The target is a putative bacterial pterin-4-alpha-carbinolamine dehydratase: MMITEEEATTMTEPSNAESDDQPQNEGLTDDEVRAALGRLPGWQLRDGALRRRFEFADFAEAFAFMSRVAPLAEAANHHPDWSNSYNVVTVDLISHDAGTLTMRDTDLAAAIQRVA

The starting antibody Fv, numbered sequentially along each chain: VH: EVQLLESGGGLVQPGGSLRLSCAASGFDFDDYYMSWVRQAPGKGLEWVSSIRSGTGYTYYADSVKGRFTISRDNSKNTLYLQMNSLRAEDTAVYYCARIAFIFSSSNSSDDVWGQGTTVTVSS VL: QAVLTQPASLSASPGASASLTCTLRSGLSVRGFSIYWYQQKPGSPPQYLLRYYSDSHKQQGSGVPSRFSGSKDASANAGILLISGLQSEDEADYYCMIWHDRDEVFGGGTKLTVL

Here is the predicted structure of the unmutated complex.
């Protein structure tokens, strides 16, 4: 969303701090990371990122996958650092500010997994 | 015994070009986010550019976008910075740095800095 | 407004403690950031000290004495580097760093003098 009471000028004010104060923006504990990785087969924690390599039949399928991911990332306001080479897409989900894994990363990974 | 060794610095005229190299050893270079950070004489640290492992995604400070290109060659364990259209304000010691995130199952988590290479941009 | 603000200088006596602050600008909350700390002596490259996100998410650099520690002061919106039992060799410049909008952002540095 969306407008909240705090963010609307007449109802609440919008606030950039809202994203920083949300539980999903907090760094995950070691137990939470372990649990999340257990629910995300094929994803690895690499270089501070939640990373997965996806391989498709051809470029058209790889591009279609990226096109399905784009609105998920936009809705989450969390965008992958990713690359595409022909039929391969490599996805890094990273919370740069936190410098560690957050729920924004694992939630988006789960959403990406469902459209792969 | 993790080491980063920069080279390629020197004296260059404004508008010139230089290519910096950073030879990495003692760790699995392919697994690490790498950065260039510079320090002008008598000044503080200023980030220049970074490059991810895996995806190879690159990041640039506004002051260098369009002029500098970061790259890496994982087969040679080497980080590069191609600097074009150099200006006097680019004069600095350039450090190669390995910056680690808080938890990664694949690394020891220490940040490491090289000794730096000096770039002087002067007529 | 600078993203990170550090005092330009700080003095403290041998054996005392120094508390170095790294204040985030208005609109950013220190709770959401990993704060990195580096020490730099004249003529030398920066050396990694530690990083701190929370008590459960922190890392001390190899060989860095335990008298160096990181924390946060949420009411001041600041990362804190505490150096206890100050020694003459702790005289140096100290930099903090965060990622912000995918940029690495350094503070201006604090020159610590041990008198």
């Amino acid at each position: 969303m969306m407008i909240t009471e705090e963010e609307a000028t007449t109802m609440t004010e919008p606030s950039n701090a809202e994203s920083d104060d949300q539980p999903q923006n907090e760094g995950l504990t070691d137990d939470e990371v372990r649990a999340a990785l257990g629910r995300l087969p094929g994803w690895q924690l690499r270089d501070g990122a939640l990373r997965r390599r996806f391989e498709f039949a051809d470029f058209a399928e790889a591009f279609a996958f990226m096109s399905r991911v784009a609105p998920l990332a936009e809705a989450a306001n969390h965008h992958p650092d990713w690359s595409n080479s022909y039929n391969v897409v490599t996805v890094d989900l990273i919370s740069h500010d936190a410098g560690t894994l957050t729920m924004r990363d694992t939630d988006l990974a789960a959403a990406i997994q469902r459209v792969a | 015994e993790v080491q980063l060794l920069e080279s390629g610095g020197g004296l260059v005229q404004p508008g010139g070009s230089l290519r910096l190299s950073c030879a990495a050893s003692g760790f699995d270079f392919d697994d690490y986010y790498m950065s260039w950070v510079r320090q002008a004489p008598g000044k503080g640290l200023e980030w220049v550019s970074s490059i991810r492992s895996g995806t190879g995604y690159t990041y640039y400070a506004d002051s260098v976008k369009g002029r500098f290109t970061i790259s890496r060659d994982n087969s040679k364990n080497t980080l590069y910075l191609q600097m074009n259209s150099l200006r006097a304000e680019d004069t600095a010691v350039y450090y190669c740095a390995r910056i680690a995130f808080i938890f990664s199952s694949s690394n020891s988590s220490d940040d490491v800095w090289g000794q730096g290479t000096t770039v002087t941009v002067s007529s | 407004q600078a993203v990170l603000t550090q005092p330009a200088s700080l003095s403290a006596s041998p054996g005392a403690s120094a508390s170095l602050t790294c204040t985030l600008r208005s609109g950013l909350s220190v709770r959401g950031f990993s704060i990195y700390w580096y020490q730099q002596k004249p003529g030398s490259p920066p050396q990694y000290l530690l990083r701190y996100y929370s008590d459960s998410h922190k890392q001390q650099g190899s060989g860095v004495p335990s008298r160096f520690s990181g924390s946060k002061d949420a009411s001041a919106n600041a990362g804190i580097l505490l150096i206890s039992g100050l020694q003459s060799e702790d005289e140096a410049d100290y930099y903090c760093m965060i990622w912000h909008d995918r940029d690495e952002v350094f503070g201006g540095g604090t020159k610590l003098t041990v008198l």

All structures and effects on binding described here are computed predictions, and none comes from a laboratory measurement.

## Design 1: light-chain W99M

Light-chain Trp99, in CDR-L3, rests against target His96. The prediction for W99M is that binding goes up. Methionine keeps the same contact, so its flexible side chain may fit beside the histidine more easily than a rigid indole. This design becomes the parent sequence.

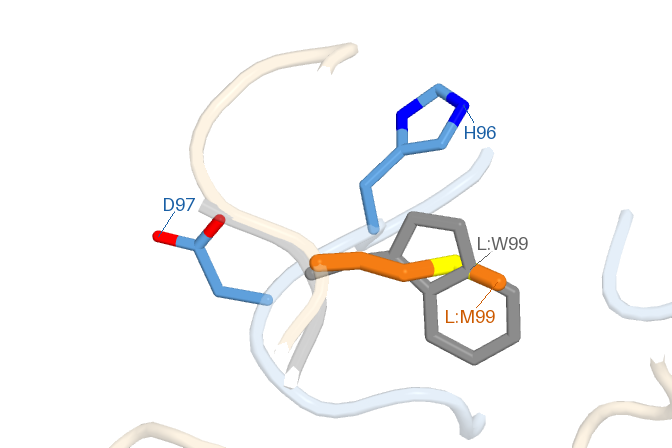
Light-chain W99M beside target His96 and Asp97, with the old side chain gray, the new one orange and target residues blue. Dashes in these pictures mark polar contacts in a single prediction; the text counts only contacts that most of the models share.

## Design 2: light-chain S34I

Light-chain Ser34, in CDR-L1, pairs backbone to backbone with target Asp97 and hydrogen-bonds to the backbone of target Ala98. S34I is expected to leave the antibody binding far less tightly. No reliable bound arrangement emerges, so the new contacts are unknown. Isoleucine lacks the hydroxyl and probably crowds the target loop. The parent sequence stands.

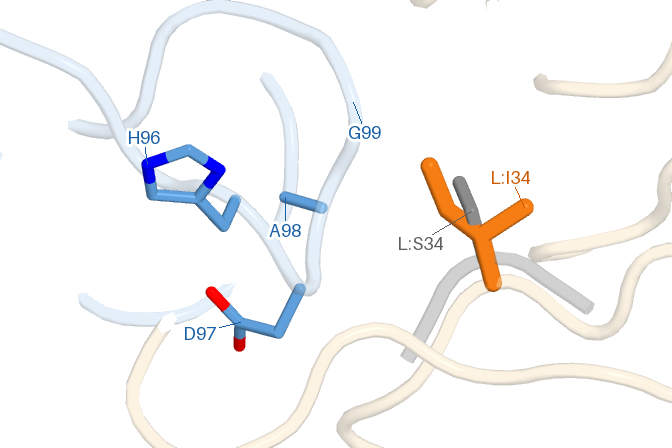
Light-chain S34I with target His96, Asp97, Ala98 and Gly99.

## Design 3: heavy-chain F101V + light-chain F33Y

Heavy-chain Phe101, in CDR-H3, lies against target Gly48, Ile94, His96 and Gly99, while light-chain Phe33, in CDR-L1, touches target Asp97. Bearing both substitutions, the antibody is predicted to bind less strongly. The tyrosine still meets Asp97, but the valine reaches only Gly48 and Ile94, and heavy-chain Ile102 loses its backbone hydrogen bonds to target Gly99 and Thr100. Removing the heavy-chain ring is a plausible cause, though neither substitution is isolated. Neither is kept.

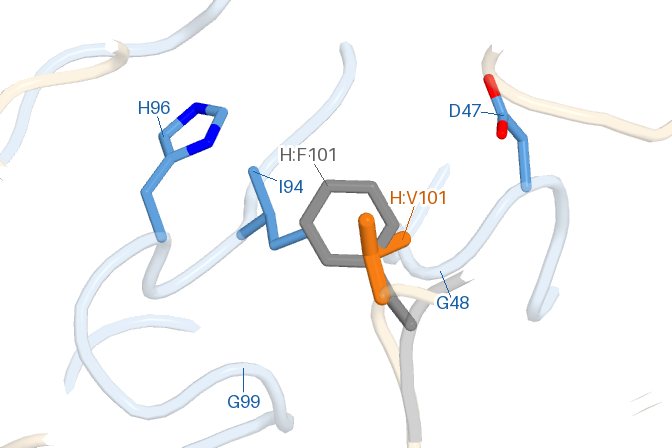
Heavy-chain F101V with target Gly48, Ile94, His96 and Gly99.

## Design 4: heavy-chain S104N

Heavy-chain Ser104, in CDR-H3, hydrogen-bonds to target Asp30. In summary, S104N leaves predicted binding about level. Asparagine touches Asp30 without the hydrogen bond, which suggests that this bond contributes little. The parent sequence retains serine.

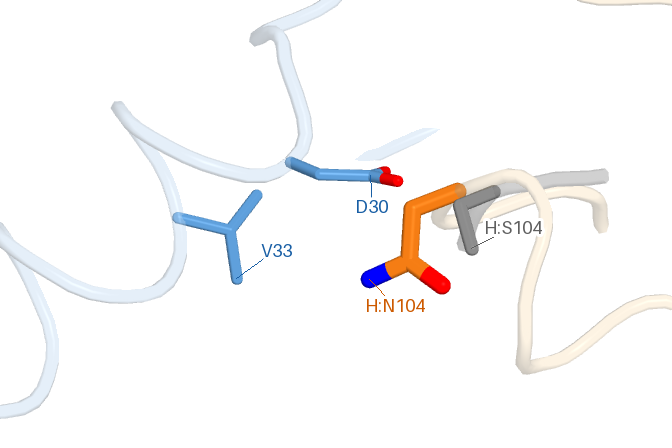
Heavy-chain S104N with target Asp30 and Val33.

## Design 5: heavy-chain T55G + F103Y

Heavy-chain Thr55, in CDR-H2, contacts target Trp82, Thr90 and Asp92, and heavy-chain Phe103, in CDR-H3, lies along target Leu45 to Gly48. As modelled, the pair is a loss for binding. The tyrosine adds hydrogen bonds to the backbone of target Asp47 and Gly48, but the glycine makes no lasting contact. Losing the threonine's packing may outweigh the new bonds, although the effects cannot be separated. Both substitutions are dropped.

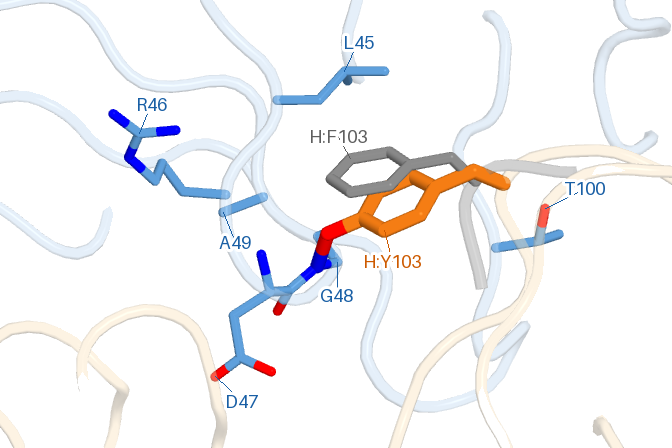
Heavy-chain F103Y with target Leu45, Arg46, Asp47 and Gly48.

## Design 6: heavy-chain Y57N

Heavy-chain Tyr57, in CDR-H2, leans on target Asp81. The computed call for Y57N is that binding is up. Asparagine preserves that contact and adds a hydrogen bond to the backbone of target Trp82. A short amide seems to suit this strand better than a large ring, even though heavy-chain Tyr59 and light-chain Tyr53 give up some contacts. Y57N joins the parent sequence.

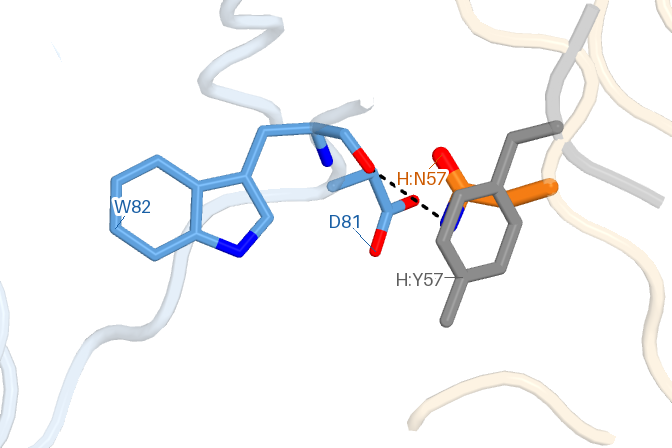
Heavy-chain Y57N with target Asp81 and Trp82.

## Design 7: heavy-chain S53I + G54N

In CDR-H2, heavy-chain Ser53 hydrogen-bonds to target Asp47 and Arg51, while heavy-chain Gly54 only grazes that arginine. Together, the substitutions are predicted to leave the antibody binding more tightly. The isoleucine has no stable target contact, but the asparagine sits against target Arg51 and Asp92 and hydrogen-bonds to the latter. Target Arg51 also gains a salt bridge with heavy-chain Asp31 and a bond to the backbone of heavy-chain Asp30. These gains apparently outweigh lost bonds to target Asp47. Both substitutions enter the parent sequence.

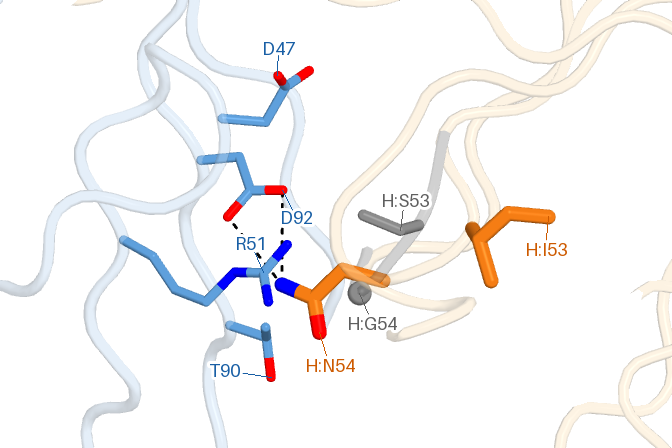
Heavy-chain S53I + G54N with target Asp47, Arg51, Thr90 and Asp92.

## Design 8: heavy-chain N54G + light-chain S54T

Heavy-chain Asn54 engages target Arg51 and Asp92, whereas light-chain Ser54, in CDR-L2, has no consistent target partner. With these substitutions, the modelled antibody binds less strongly. Glycine loses the bond to Asp92, and the salt bridge from heavy-chain Asp31 to Arg51 disappears. The threonine stays clear of the target, making the missing amide the likelier cause. The parent sequence is unchanged.

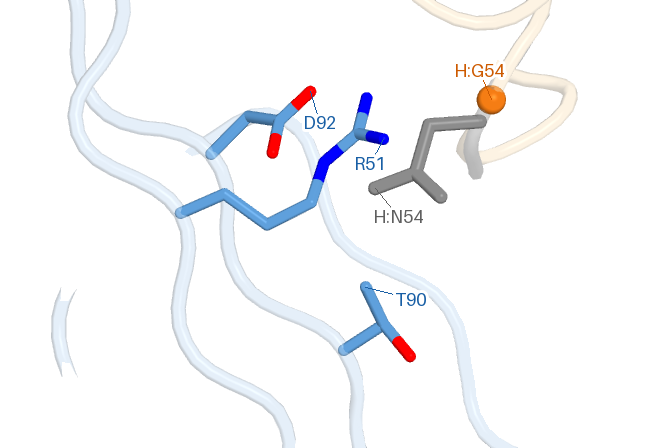
Heavy-chain N54G with target Arg51, Thr90 and Asp92.

## Design 9: heavy-chain I102Y + light-chain S54T

Heavy-chain Ile102, in CDR-H3, hydrogen-bonds through its backbone to target Gly99 and Thr100, while light-chain Ser54 makes no regular contact. For this pair, the direction of predicted binding is steeply downward. The threonine remains unengaged, and the tyrosine lies against target Asp47 and Gly48 without those backbone bonds. The larger ring may pull CDR-H3 out of register. Neither substitution is carried forward.

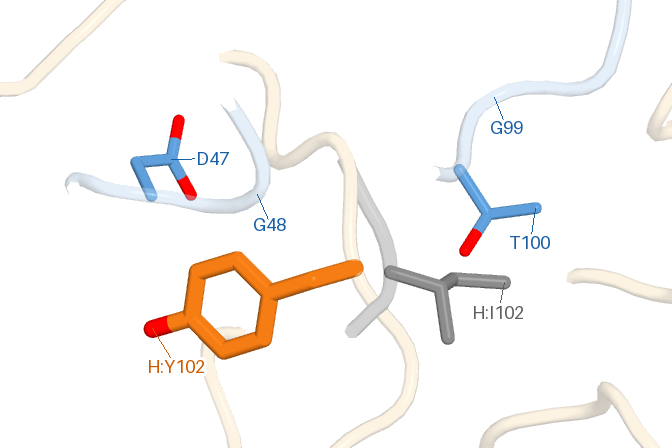
Heavy-chain I102Y with target Asp47, Gly48, Gly99 and Thr100.

## Design 10: heavy-chain I53S

Heavy-chain Ile53 has no persistent contact with the target. By this prediction, I53S is a large loss for binding. Serine only brushes target Arg51, which loses its bonds to heavy-chain Asp30 and Asp31. Isoleucine may therefore act indirectly, holding the neighbouring loops in position. It stays in the parent sequence.

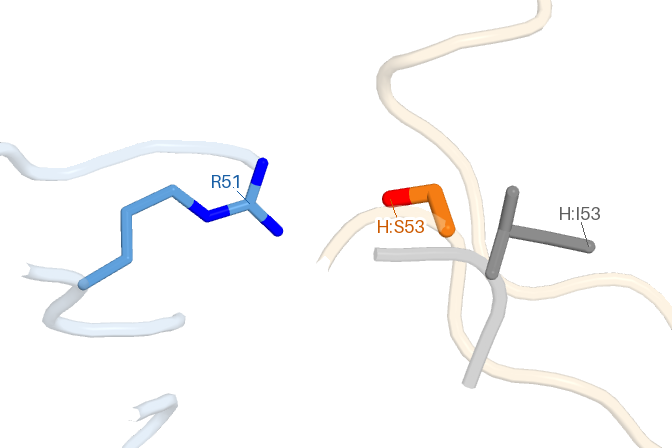
Heavy-chain I53S with target Arg51.

## Design 11: heavy-chain I53S + I102Y

Heavy-chain Ile53 sits off the target, while the backbone of heavy-chain Ile102 bonds to target Gly99 and Thr100. The call for this pair is that predicted binding is far down. The serine scarcely reaches target Arg51, and the tyrosine only skims target Gly99 to Leu101. I53S alone already carries a large penalty, so the tyrosine's share is uncertain, but its backbone bonds are again absent. The parent sequence stands.

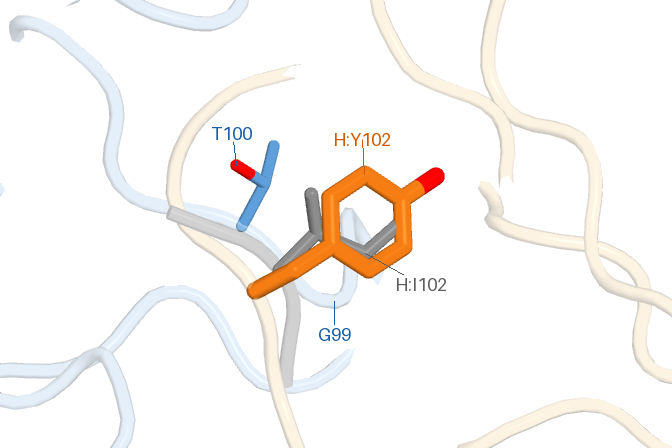
Heavy-chain I102Y with target Gly99 and Thr100.

## Design 12: heavy-chain I53S + light-chain S54T

Neither heavy-chain Ile53 nor light-chain Ser54 holds a lasting target contact. The pair is expected to leave the antibody binding less tightly. The threonine finds no partner, and the new serine grazes target Arg51, whose bonds to heavy-chain Asp30 and Asp31 vanish again. A new salt bridge between light-chain Arg31 and target Asp20 seems insufficient to compensate. Neither substitution is kept.

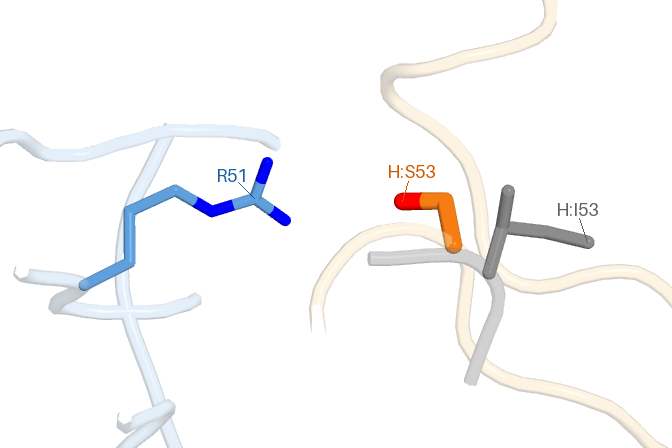
Heavy-chain I53S beside target Arg51.

## Design 13: light-chain S54T

Light-chain Ser54, which does not engage the target, now changes alone. Bearing S54T, the antibody is predicted to bind with about the same strength. Threonine is equally uninvolved, which suggests that the heavy-chain substitutions drive the losses in designs 8, 9 and 12. The parent sequence keeps serine.

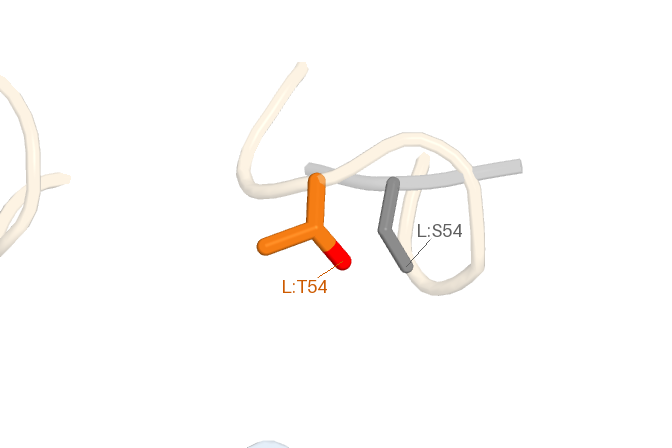
Light-chain S54T, with no target residue near enough to draw.

## Design 14: heavy-chain N54G

Heavy-chain Asn54 touches target Arg51 and hydrogen-bonds to target Asp92. In short, N54G sends computed binding sharply downward. Glycine hardly reaches Arg51 and leaves Asp92 altogether, supporting a direct role for the amide. The contacts do not clearly explain why design 8 suffers less. Asparagine is retained.

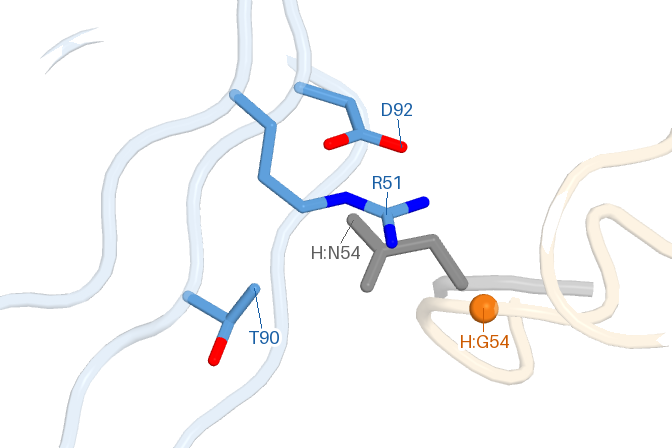
Heavy-chain N54G beside target Arg51, Thr90 and Asp92.

## Design 15: light-chain L28V

Light-chain Leu28, in CDR-L1, has no regular target partner. As modelled, L28V is a loss for binding. Valine has none either, so the contacts offer no explanation, although a shorter side chain might support the loop less well. The substitution is dropped.

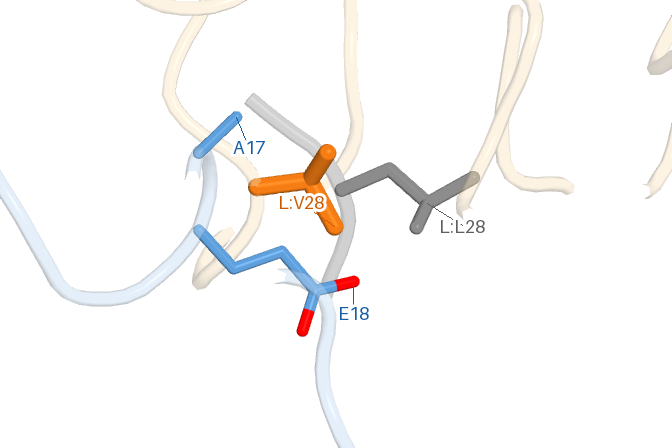
Light-chain L28V with target Ala17 and Glu18.

## What the target wants

Design 7 ranks highest, far above the start in predicted binding. It carries light-chain W99M and heavy-chain S53I + G54N + Y57N.

Its sequence is: VH: EVQLLESGGGLVQPGGSLRLSCAASGFDFDDYYMSWVRQAPGKGLEWVSSIRINTGNTYYADSVKGRFTISRDNSKNTLYLQMNSLRAEDTAVYYCARIAFIFSSSNSSDDVWGQGTTVTVSS VL: QAVLTQPASLSASPGASASLTCTLRSGLSVRGFSIYWYQQKPGSPPQYLLRYYSDSHKQQGSGVPSRFSGSKDASANAGILLISGLQSEDEADYYCMIMHDRDEVFGGGTKLTVL

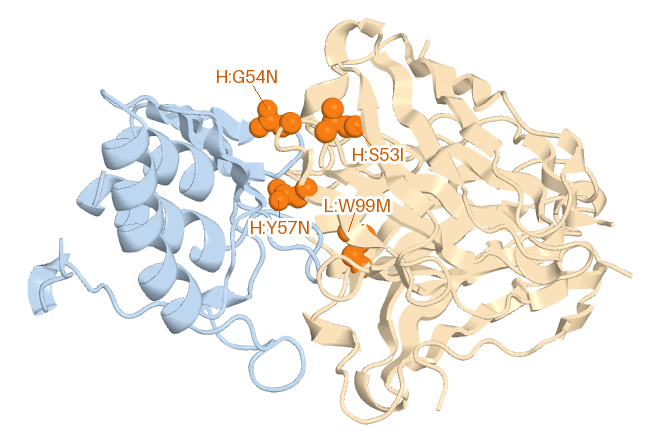
The final complex, with the target pale blue, the antibody pale orange and side chains that differ from the start as orange spheres.

Against the target strands bearing Arg51, Asp81, Trp82 and Asp92, the predictions favor compact polar side chains: asparagine at heavy-chain 54 and 57, and possibly threonine at 55. They also favor isoleucine at heavy-chain 53, apparently as structural support.

Along the target loop from Ile94 to Thr100, they favor backbone hydrogen bonds from heavy-chain Ile102 and the small light-chain Ser34. Target His96 is best matched by flexible methionine at light-chain 99, probably with an aromatic ring at heavy-chain 101.

The predictions disfavor isoleucine at light-chain 34, serine at heavy-chain 53, glycine at heavy-chain 54 and, by inference, tyrosine at heavy-chain 102. They also disfavor shortening light-chain Leu28, so a side chain that misses the target is not necessarily free to change.